User: The target is a DUF2147 domain-containing protein from Xanthomonadales.

Target sequence: MRSYTFLFAAFAAFCAAPAFAADTTPVGSWTTFTEDNKPKSHVEISENGGILSGKVTEIMISEKGPNPVCELCEGEFHNKPVLGMTILQNFKKSGDDTWEGGTCLKPQNGKVYKCKMRLVDGGKKLEVRGFIGFALLGETQVWQRVTP

Starting binder: QSREEKLEELKEMFKALVEFYEGFLSPLESKRQALETLQKLANEFEELGGENDEEYKKLKARFEQNKKEYREEAAQ

Backbone model:
Amino acid sequence: MRSYTFLFAAFAAFCAAPAFAADTTPVGSWTTFTEDNKPKSHVEISENGGILSGKVTEIMISEKGPNPVCELCEGEFHNKPVLGMTILQNFKKSGDDTWEGGTCLKPQNGKVYKCKMRLVDGGKKLEVRGFIGFALLGETQVWQRVTP
Amino acid sequence: QSREEKLEELKEMFKALVEFYEGFLSPLESKRQALETLQKLANEFEELGGENDEEYKKLKARFEQNKKEYREEAAQ
Repeated sequence: MRSYTFLFAAFAAFCAAPAFAADTTPVGSWTTFTEDNKPKSHVEISENGGILSGKVTEIMISEKGPNPVCELCEGEFHNKPVLGMTILQNFKKSGDDTWEGGTCLKPQNGKVYKCKMRLVDGGKKLEVRGFIGFALLGETQVWQRVTP
Repeated sequence: QSREEKLEELKEMFKALVEFYEGFLSPLESKRQALETLQKLANEFEELGGENDEEYKKLKARFEQNKKEYREEAAQ
């Protein structure tokens, strides 16, 4: 007759969570995407006095060649290079993960839209939503944080 | 609010939604909802007597073309 002896080893499960620095603001560098999810550009978001703005720092895909300008922009941005252009302005924190009151410039058509931002995926992704409030309509892009 | 102020408000809303449609909207359902709202704005603007406004006529022509293109896209 074989005896079965059960040894219960109490494993102290070390939940050594990896030390992730959760990014809590949109400040930093972001990859934007084409509608078919190809990396299109980098946008750097910075903060000054609690106000966020963002500028184009790299262009990987351009339908208008390697050095596009904003032909359809009005005012000071008319015919200016898209590289280095401030396309996000005047965002202020409105909630734990939300920034509102800002605008987005779309260089492809030169138009400025009301926009808001929300951090998602532990700060790894940024939802950028252009909207028109009286019509209850909007479109959301999801940007990916650039990690060194 | 005066009639002139209401006409200007409606024209600004109509312009903004035409531009948003053309520059941002992609899903057919979002386009359909925008076109429905644009039709309501057009009706109200014209009921108030604004139909001969030159800027509005240009915006209305863009709206009518956008409706035609939407119907073609939705039929595919």

All structures and binding outcomes here come from computation, not measurement.

What does M13I do to predicted binding?

Advisor: It becomes much weaker. Met13, in the binder's first helix, rests against the target's Phe134, and with isoleucine no reliable complex emerges. The shorter, branched side chain may lack methionine's reach and flexibility.

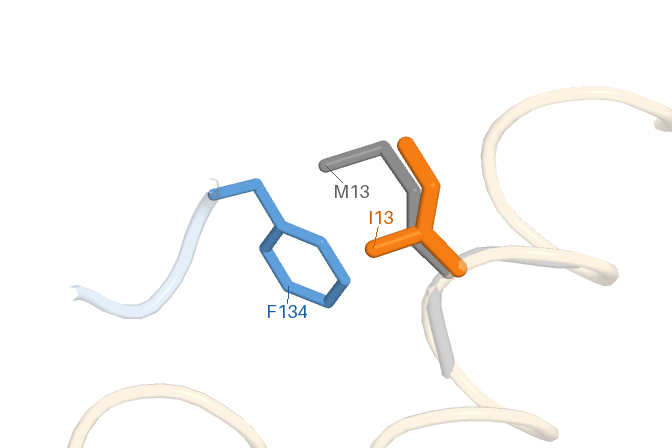
M13I overlaid on the earlier pose near target Phe134, with the old side chain gray, the new one orange and target residues blue. In every panel, a dashed line is a polar contact in that particular model; a bond that most other predictions lack is treated as absent in the text.

User: Does the A16Y variant outperform the working design?

Advisor: No, it is predicted to underperform. Binder Ala16 only grazes target Ile132, and the tyrosine variant has no dependable placement. There may be too little room for a ring.

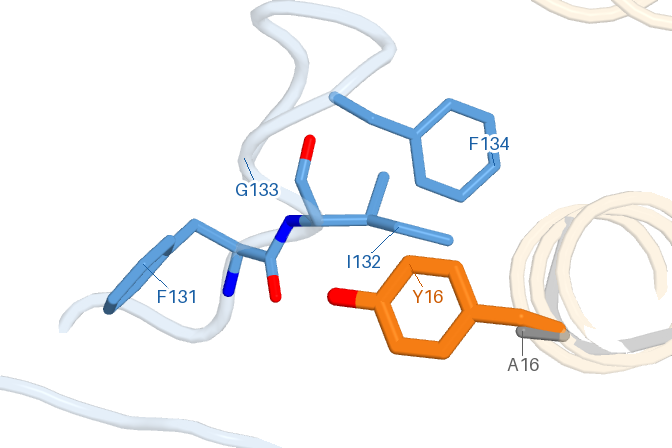
A16Y overlaid on the earlier pose, with target Phe131 through Phe134.

User: Will the target be bound less tightly after F20H?

Advisor: Yes, far less tightly in the prediction. Binder Phe20, in the first helix, lies against the target's Tyr113, Gly130, Phe131, Ile132, Leu137 and Gly138. Histidine leaves the pose uncertain, probably because a smaller, polar ring suits this largely nonpolar patch poorly.

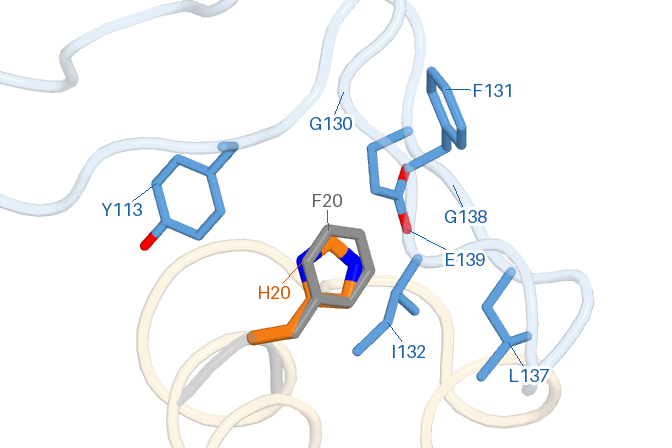
F20H overlaid on the earlier pose, with target Tyr113, Phe131, Ile132 and Leu137.

User: And what consequence does F20L have?

Advisor: Computed binding falls sharply, with no convincing complex. Leucine is nonpolar but has no flat ring to lay over the target's Gly130 and Gly138, which suggests that shape matters too.

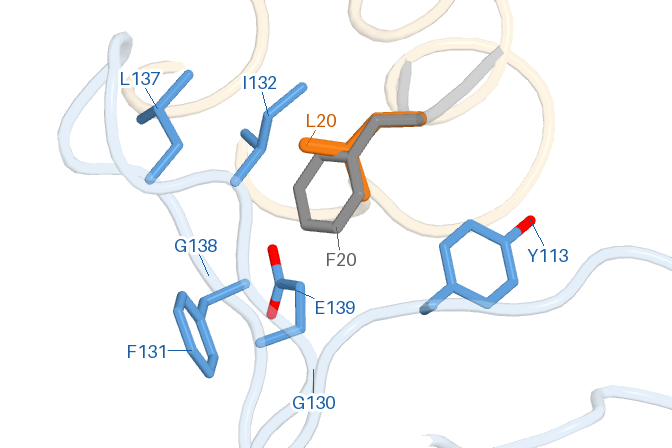
F20L overlaid on the earlier pose, with target Tyr113, Gly130, Ile132 and Gly138.

User: Is it correct that S26G improves on the working design?

Advisor: No, it is expected to bind far worse. Ser26, in the loop between the binder's first two helices, only brushes target Glu35 and Glu139, yet glycine leaves the docking unresolved. Losing the hydroxyl or loosening the loop could be responsible.

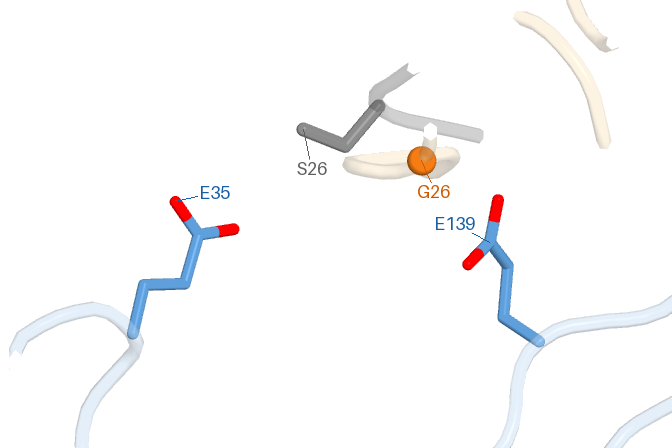
S26G overlaid on the earlier pose, with target Glu35 and Glu139.

User: Does L25Y loosen the binder's hold?

Advisor: Yes, the modelled hold is much looser. Leu25, in the same binder loop, sits against target Glu139, while tyrosine yields no trustworthy pose. The loop may need a more compact nonpolar side chain.

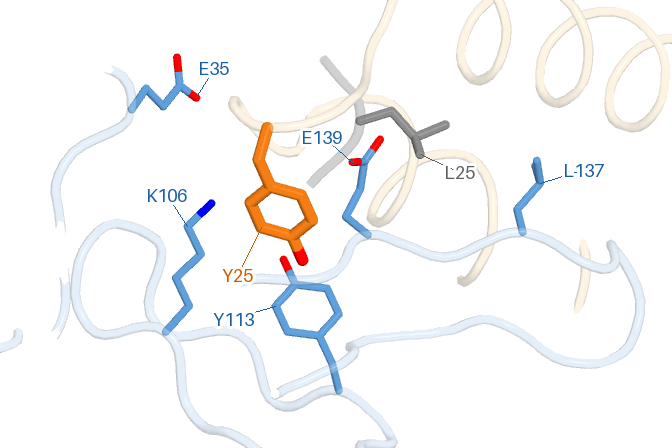
L25Y overlaid on the earlier pose, with target Lys106, Tyr113 and Glu139.

User: How does L17Q affect binding?

Advisor: Predicted binding becomes much weaker. Leu17, in the binder's first helix, meets the target's Ile132, Phe134 and Ala135. Glutamine gives no settled complex, plausibly because its amide finds little to hydrogen-bond with among these nonpolar side chains.

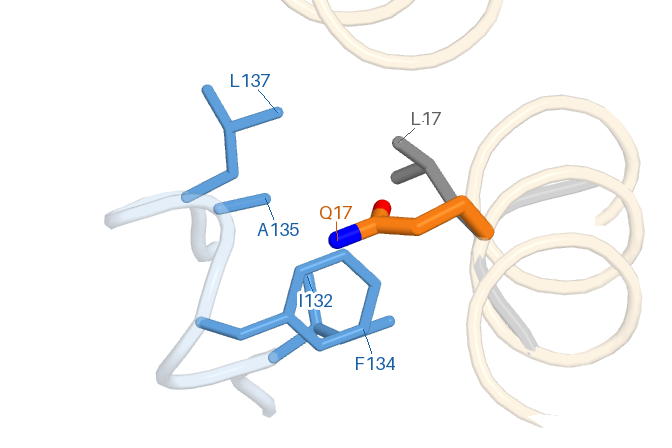
L17Q overlaid on the earlier pose, with target Ile132, Phe134 and Ala135.

User: Does the F20I variant beat the working design?

Advisor: No, its computed binding is far poorer and its placement unclear. Like leucine, isoleucine probably cannot cover the broad surface that the binder's phenylalanine spans.

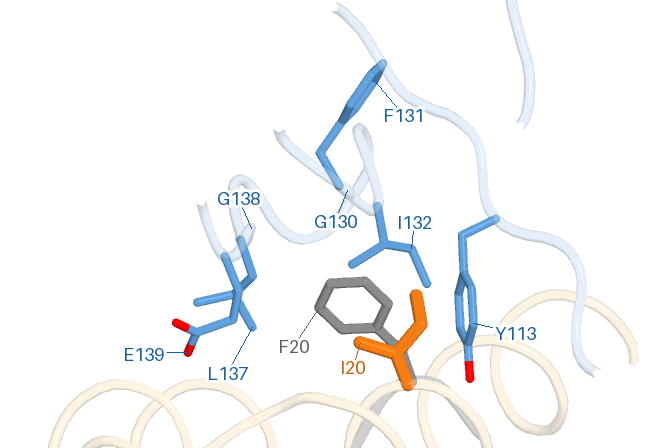
F20I overlaid on the earlier pose, with target Tyr113, Phe131, Ile132 and Leu137.

User: Is binding less tight with L17I?

Advisor: No, it is predicted to be tighter. Binder Ile17 keeps target Phe134 and Ala135 but trades Ile132 for Leu137. Elsewhere, binder Ala16 meets target Phe134, and hydrogen bonds form from the binder's Gly23 backbone to target Tyr113 and from binder Ser26 to target Glu35, although binder Gln33 eases away from Leu137.

Staying nonpolar while moving the branch point seems to seat the helix better. L17I joins the working design.

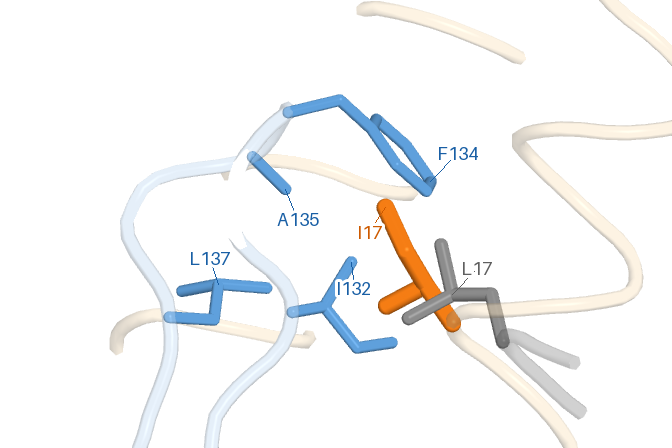
L17I with target Ile132, Phe134, Ala135 and Leu137.

User: What effect does L25N have?

Advisor: Expected binding drops steeply, and the pose becomes unreliable. Binder Leu25 now only skims target Gly138 and Glu139, so contacts explain little. As tyrosine also fares badly, leucine's size and nonpolar character may together support the loop.

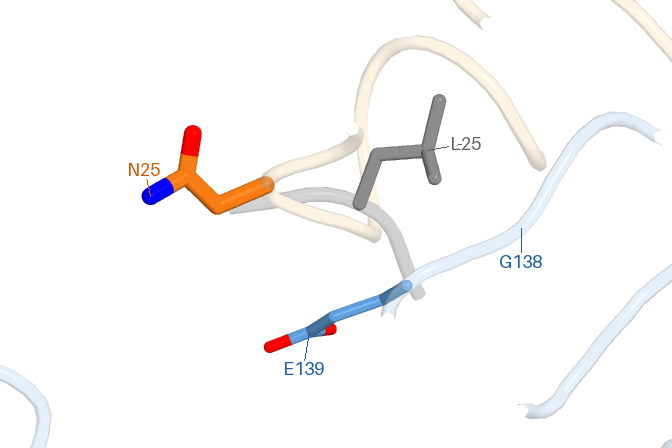
L25N with target Gly138 and Glu139.

User: Does F24W outperform the working design?

Advisor: No, it underperforms in the model. Phe24, at the end of the binder's first helix, contacts target Tyr113, Gly130 and Glu139. Tryptophan keeps these, reaches target Cys104, Cys115 and Gln141, and hydrogen-bonds to the Glu139 backbone. Those additions do not explain the decline, but they show that more contact need not mean a better fit.

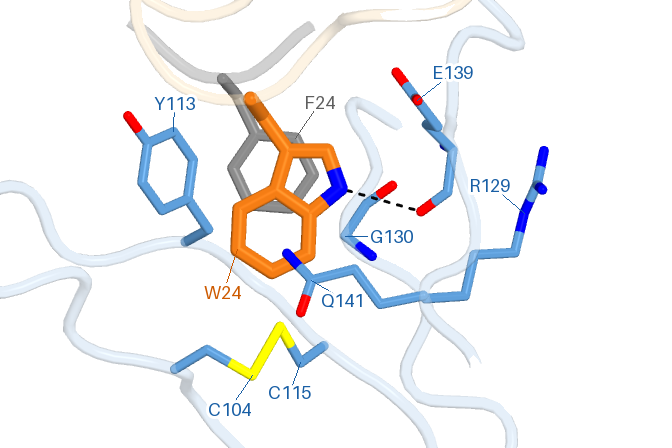
F24W with target Cys104, Tyr113, Cys115, Glu139 and Gln141.

User: Will A34E weaken the grip on the target?

Advisor: Yes, the predicted grip is far weaker. Ala34, in the binder's second helix, lies at the edge of target Leu137, and glutamate produces no credible docking. A longer, charged side chain is probably unwelcome beside that leucine.

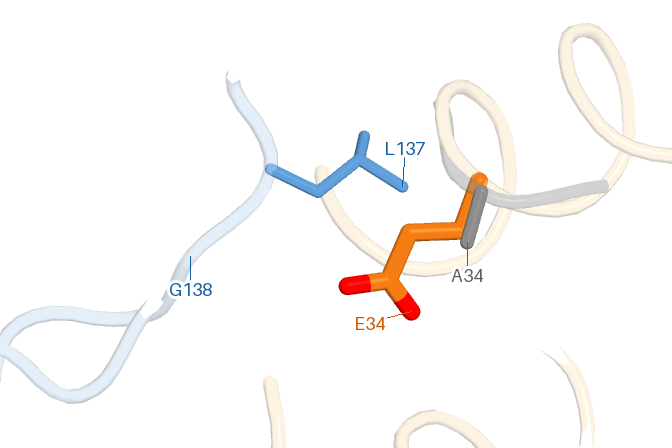
A34E overlaid on the earlier pose, with target Leu137 and Gly138.

User: What happens to binding with Q33P?

Advisor: Computed binding becomes stronger. In the binder's second helix, proline touches target Leu137 as faintly as glutamine does. However, binder Leu25 now settles against target Gly138, and binder Ala34 against Leu137. Proline restricts the backbone and may position these neighbors better. The working design now carries L17I/Q33P.

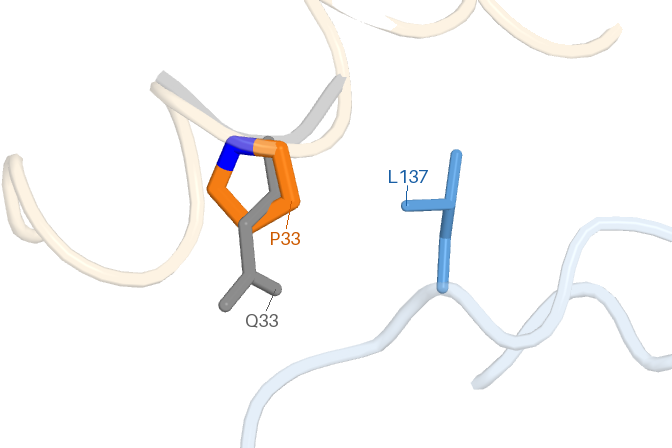
Q33P with target Leu137.

User: Is the T37V variant better than the working design?

Advisor: No, it is predicted to bind worse. Thr37, further along the binder's second helix, hardly reaches target Leu137, whereas valine sits against it. Swapping a hydroxyl for a methyl looks suitable here, so the contacts leave the loss unexplained.

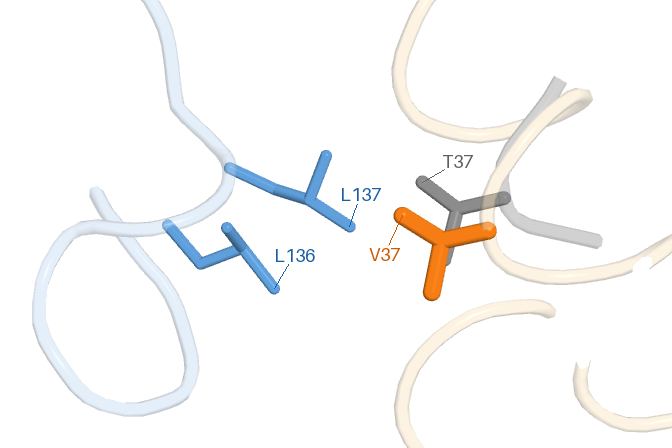
T37V with target Leu136 and Leu137.

User: Is the target held less tightly after F20Y?

Advisor: Yes, much less tightly by prediction, with no well-defined pose. Tyrosine adds only a hydroxyl to binder Phe20, and that may be crowded or buried without a partner. With histidine, leucine and isoleucine also faring badly, the site appears to need both phenylalanine's shape and its lack of polarity.

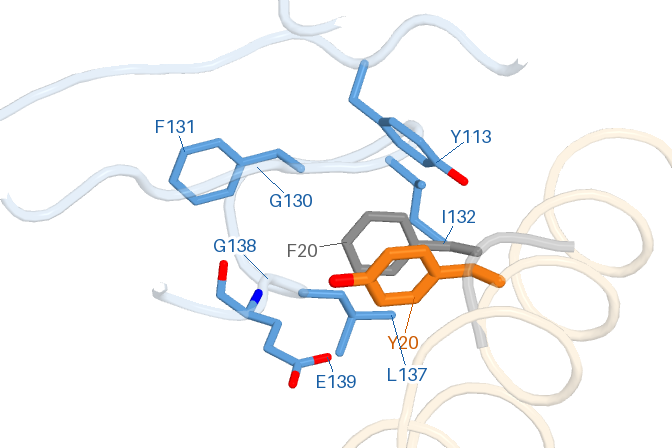
F20Y overlaid on the earlier pose, with target Tyr113, Phe131, Ile132 and Leu137.

User: How does binding respond to S26H?

Advisor: Modelled binding becomes weaker. Binder Ser26 hydrogen-bonds to target Glu35 and, through its backbone, to Glu139. Histidine keeps the backbone bond and adds another to Glu139, but merely leans on Glu35. Taken with the glycine variant, this suggests that a small hydroxyl side chain fits best between these acids.

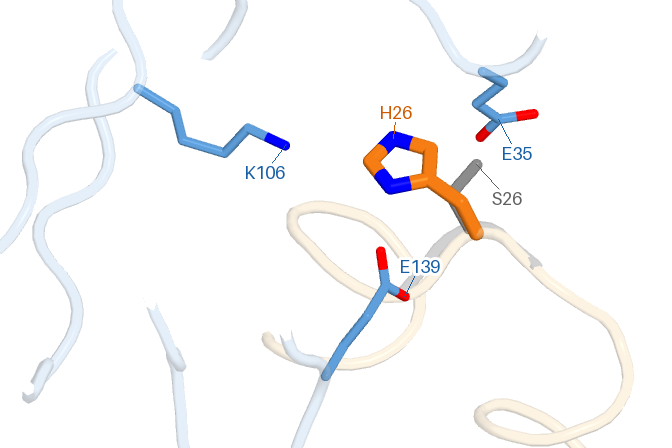
S26H with target Glu35, Lys106 and Glu139.

User: Does P27K outperform the working design?

Advisor: Yes, by a large predicted margin. Pro27, in the binder's loop, rests on target Glu139 but has no backbone NH to donate. Lysine keeps that contact, adds a backbone hydrogen bond to Glu139, and bonds to the backbone of target Thr140. Binder Ser26 also gains a hydrogen bond to Glu139, and binder Pro33 closes onto target Leu137.

The freed NH probably helps, and a positive charge may suit the acidic surroundings, but this variant cannot separate the two effects. P27K is kept.

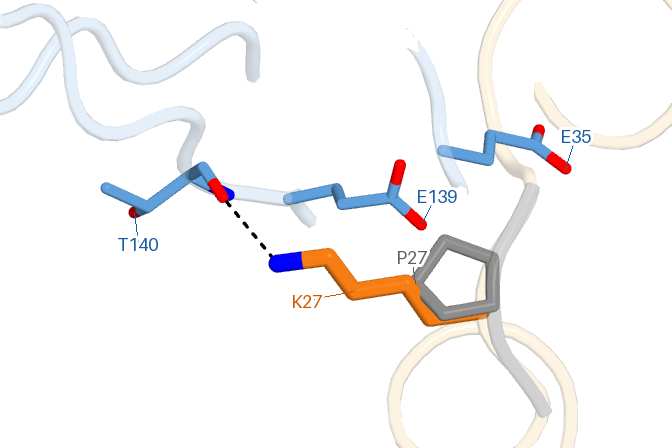
P27K with target Glu35, Glu139 and Thr140.

User: Which design is best overall, and what does this target want from a binder?

Advisor: The best carries L17I/P27K/Q33P. It is predicted to bind far better than the starting binder, with a confidently modelled interface.

Final binder: QSREEKLEELKEMFKAIVEFYEGFLSKLESKRPALETLQKLANEFEELGGENDEEYKKLKARFEQNKKEYREEAAQ

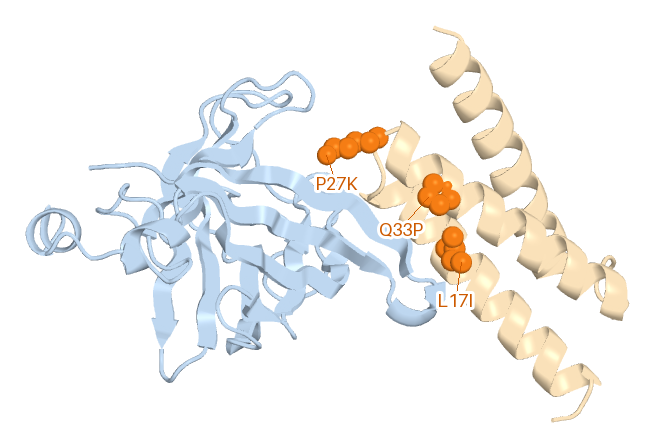
The whole final complex, with the target pale blue, the binder pale orange and side chains that differ from the start as orange spheres.

The predictions favor a closely fitted nonpolar face on the binder's first helix. Phe20 is its center, covering the target from Tyr113 to Leu137, with Phe24 alongside. Flexible Met13, small Ala16 and branched Ile17 gather around target Phe134. On the second helix, compact Pro33 and Ala34 meet target Leu137, while the loop's Leu25 lies against target Gly138.

They also favor hydrogen bonds next to that face. The binder's Gly23 backbone engages target Lys106, Asn109 and Tyr113. Binder Ser26, Lys27 and Ser30 converge on target Glu139, with Ser26 also reaching Glu35, so this stretch wants small hydroxyls and available backbone NH groups.

On the binder, the predictions argue against every replacement tried at Phe20, larger rings at 16, 24 and 25, polar amides at 17 and 25, and glutamate at 34. They also disfavor isoleucine at 13, glycine or histidine at 26, proline at 27 and valine at 37. Added contact alone is no guarantee of stronger predicted binding.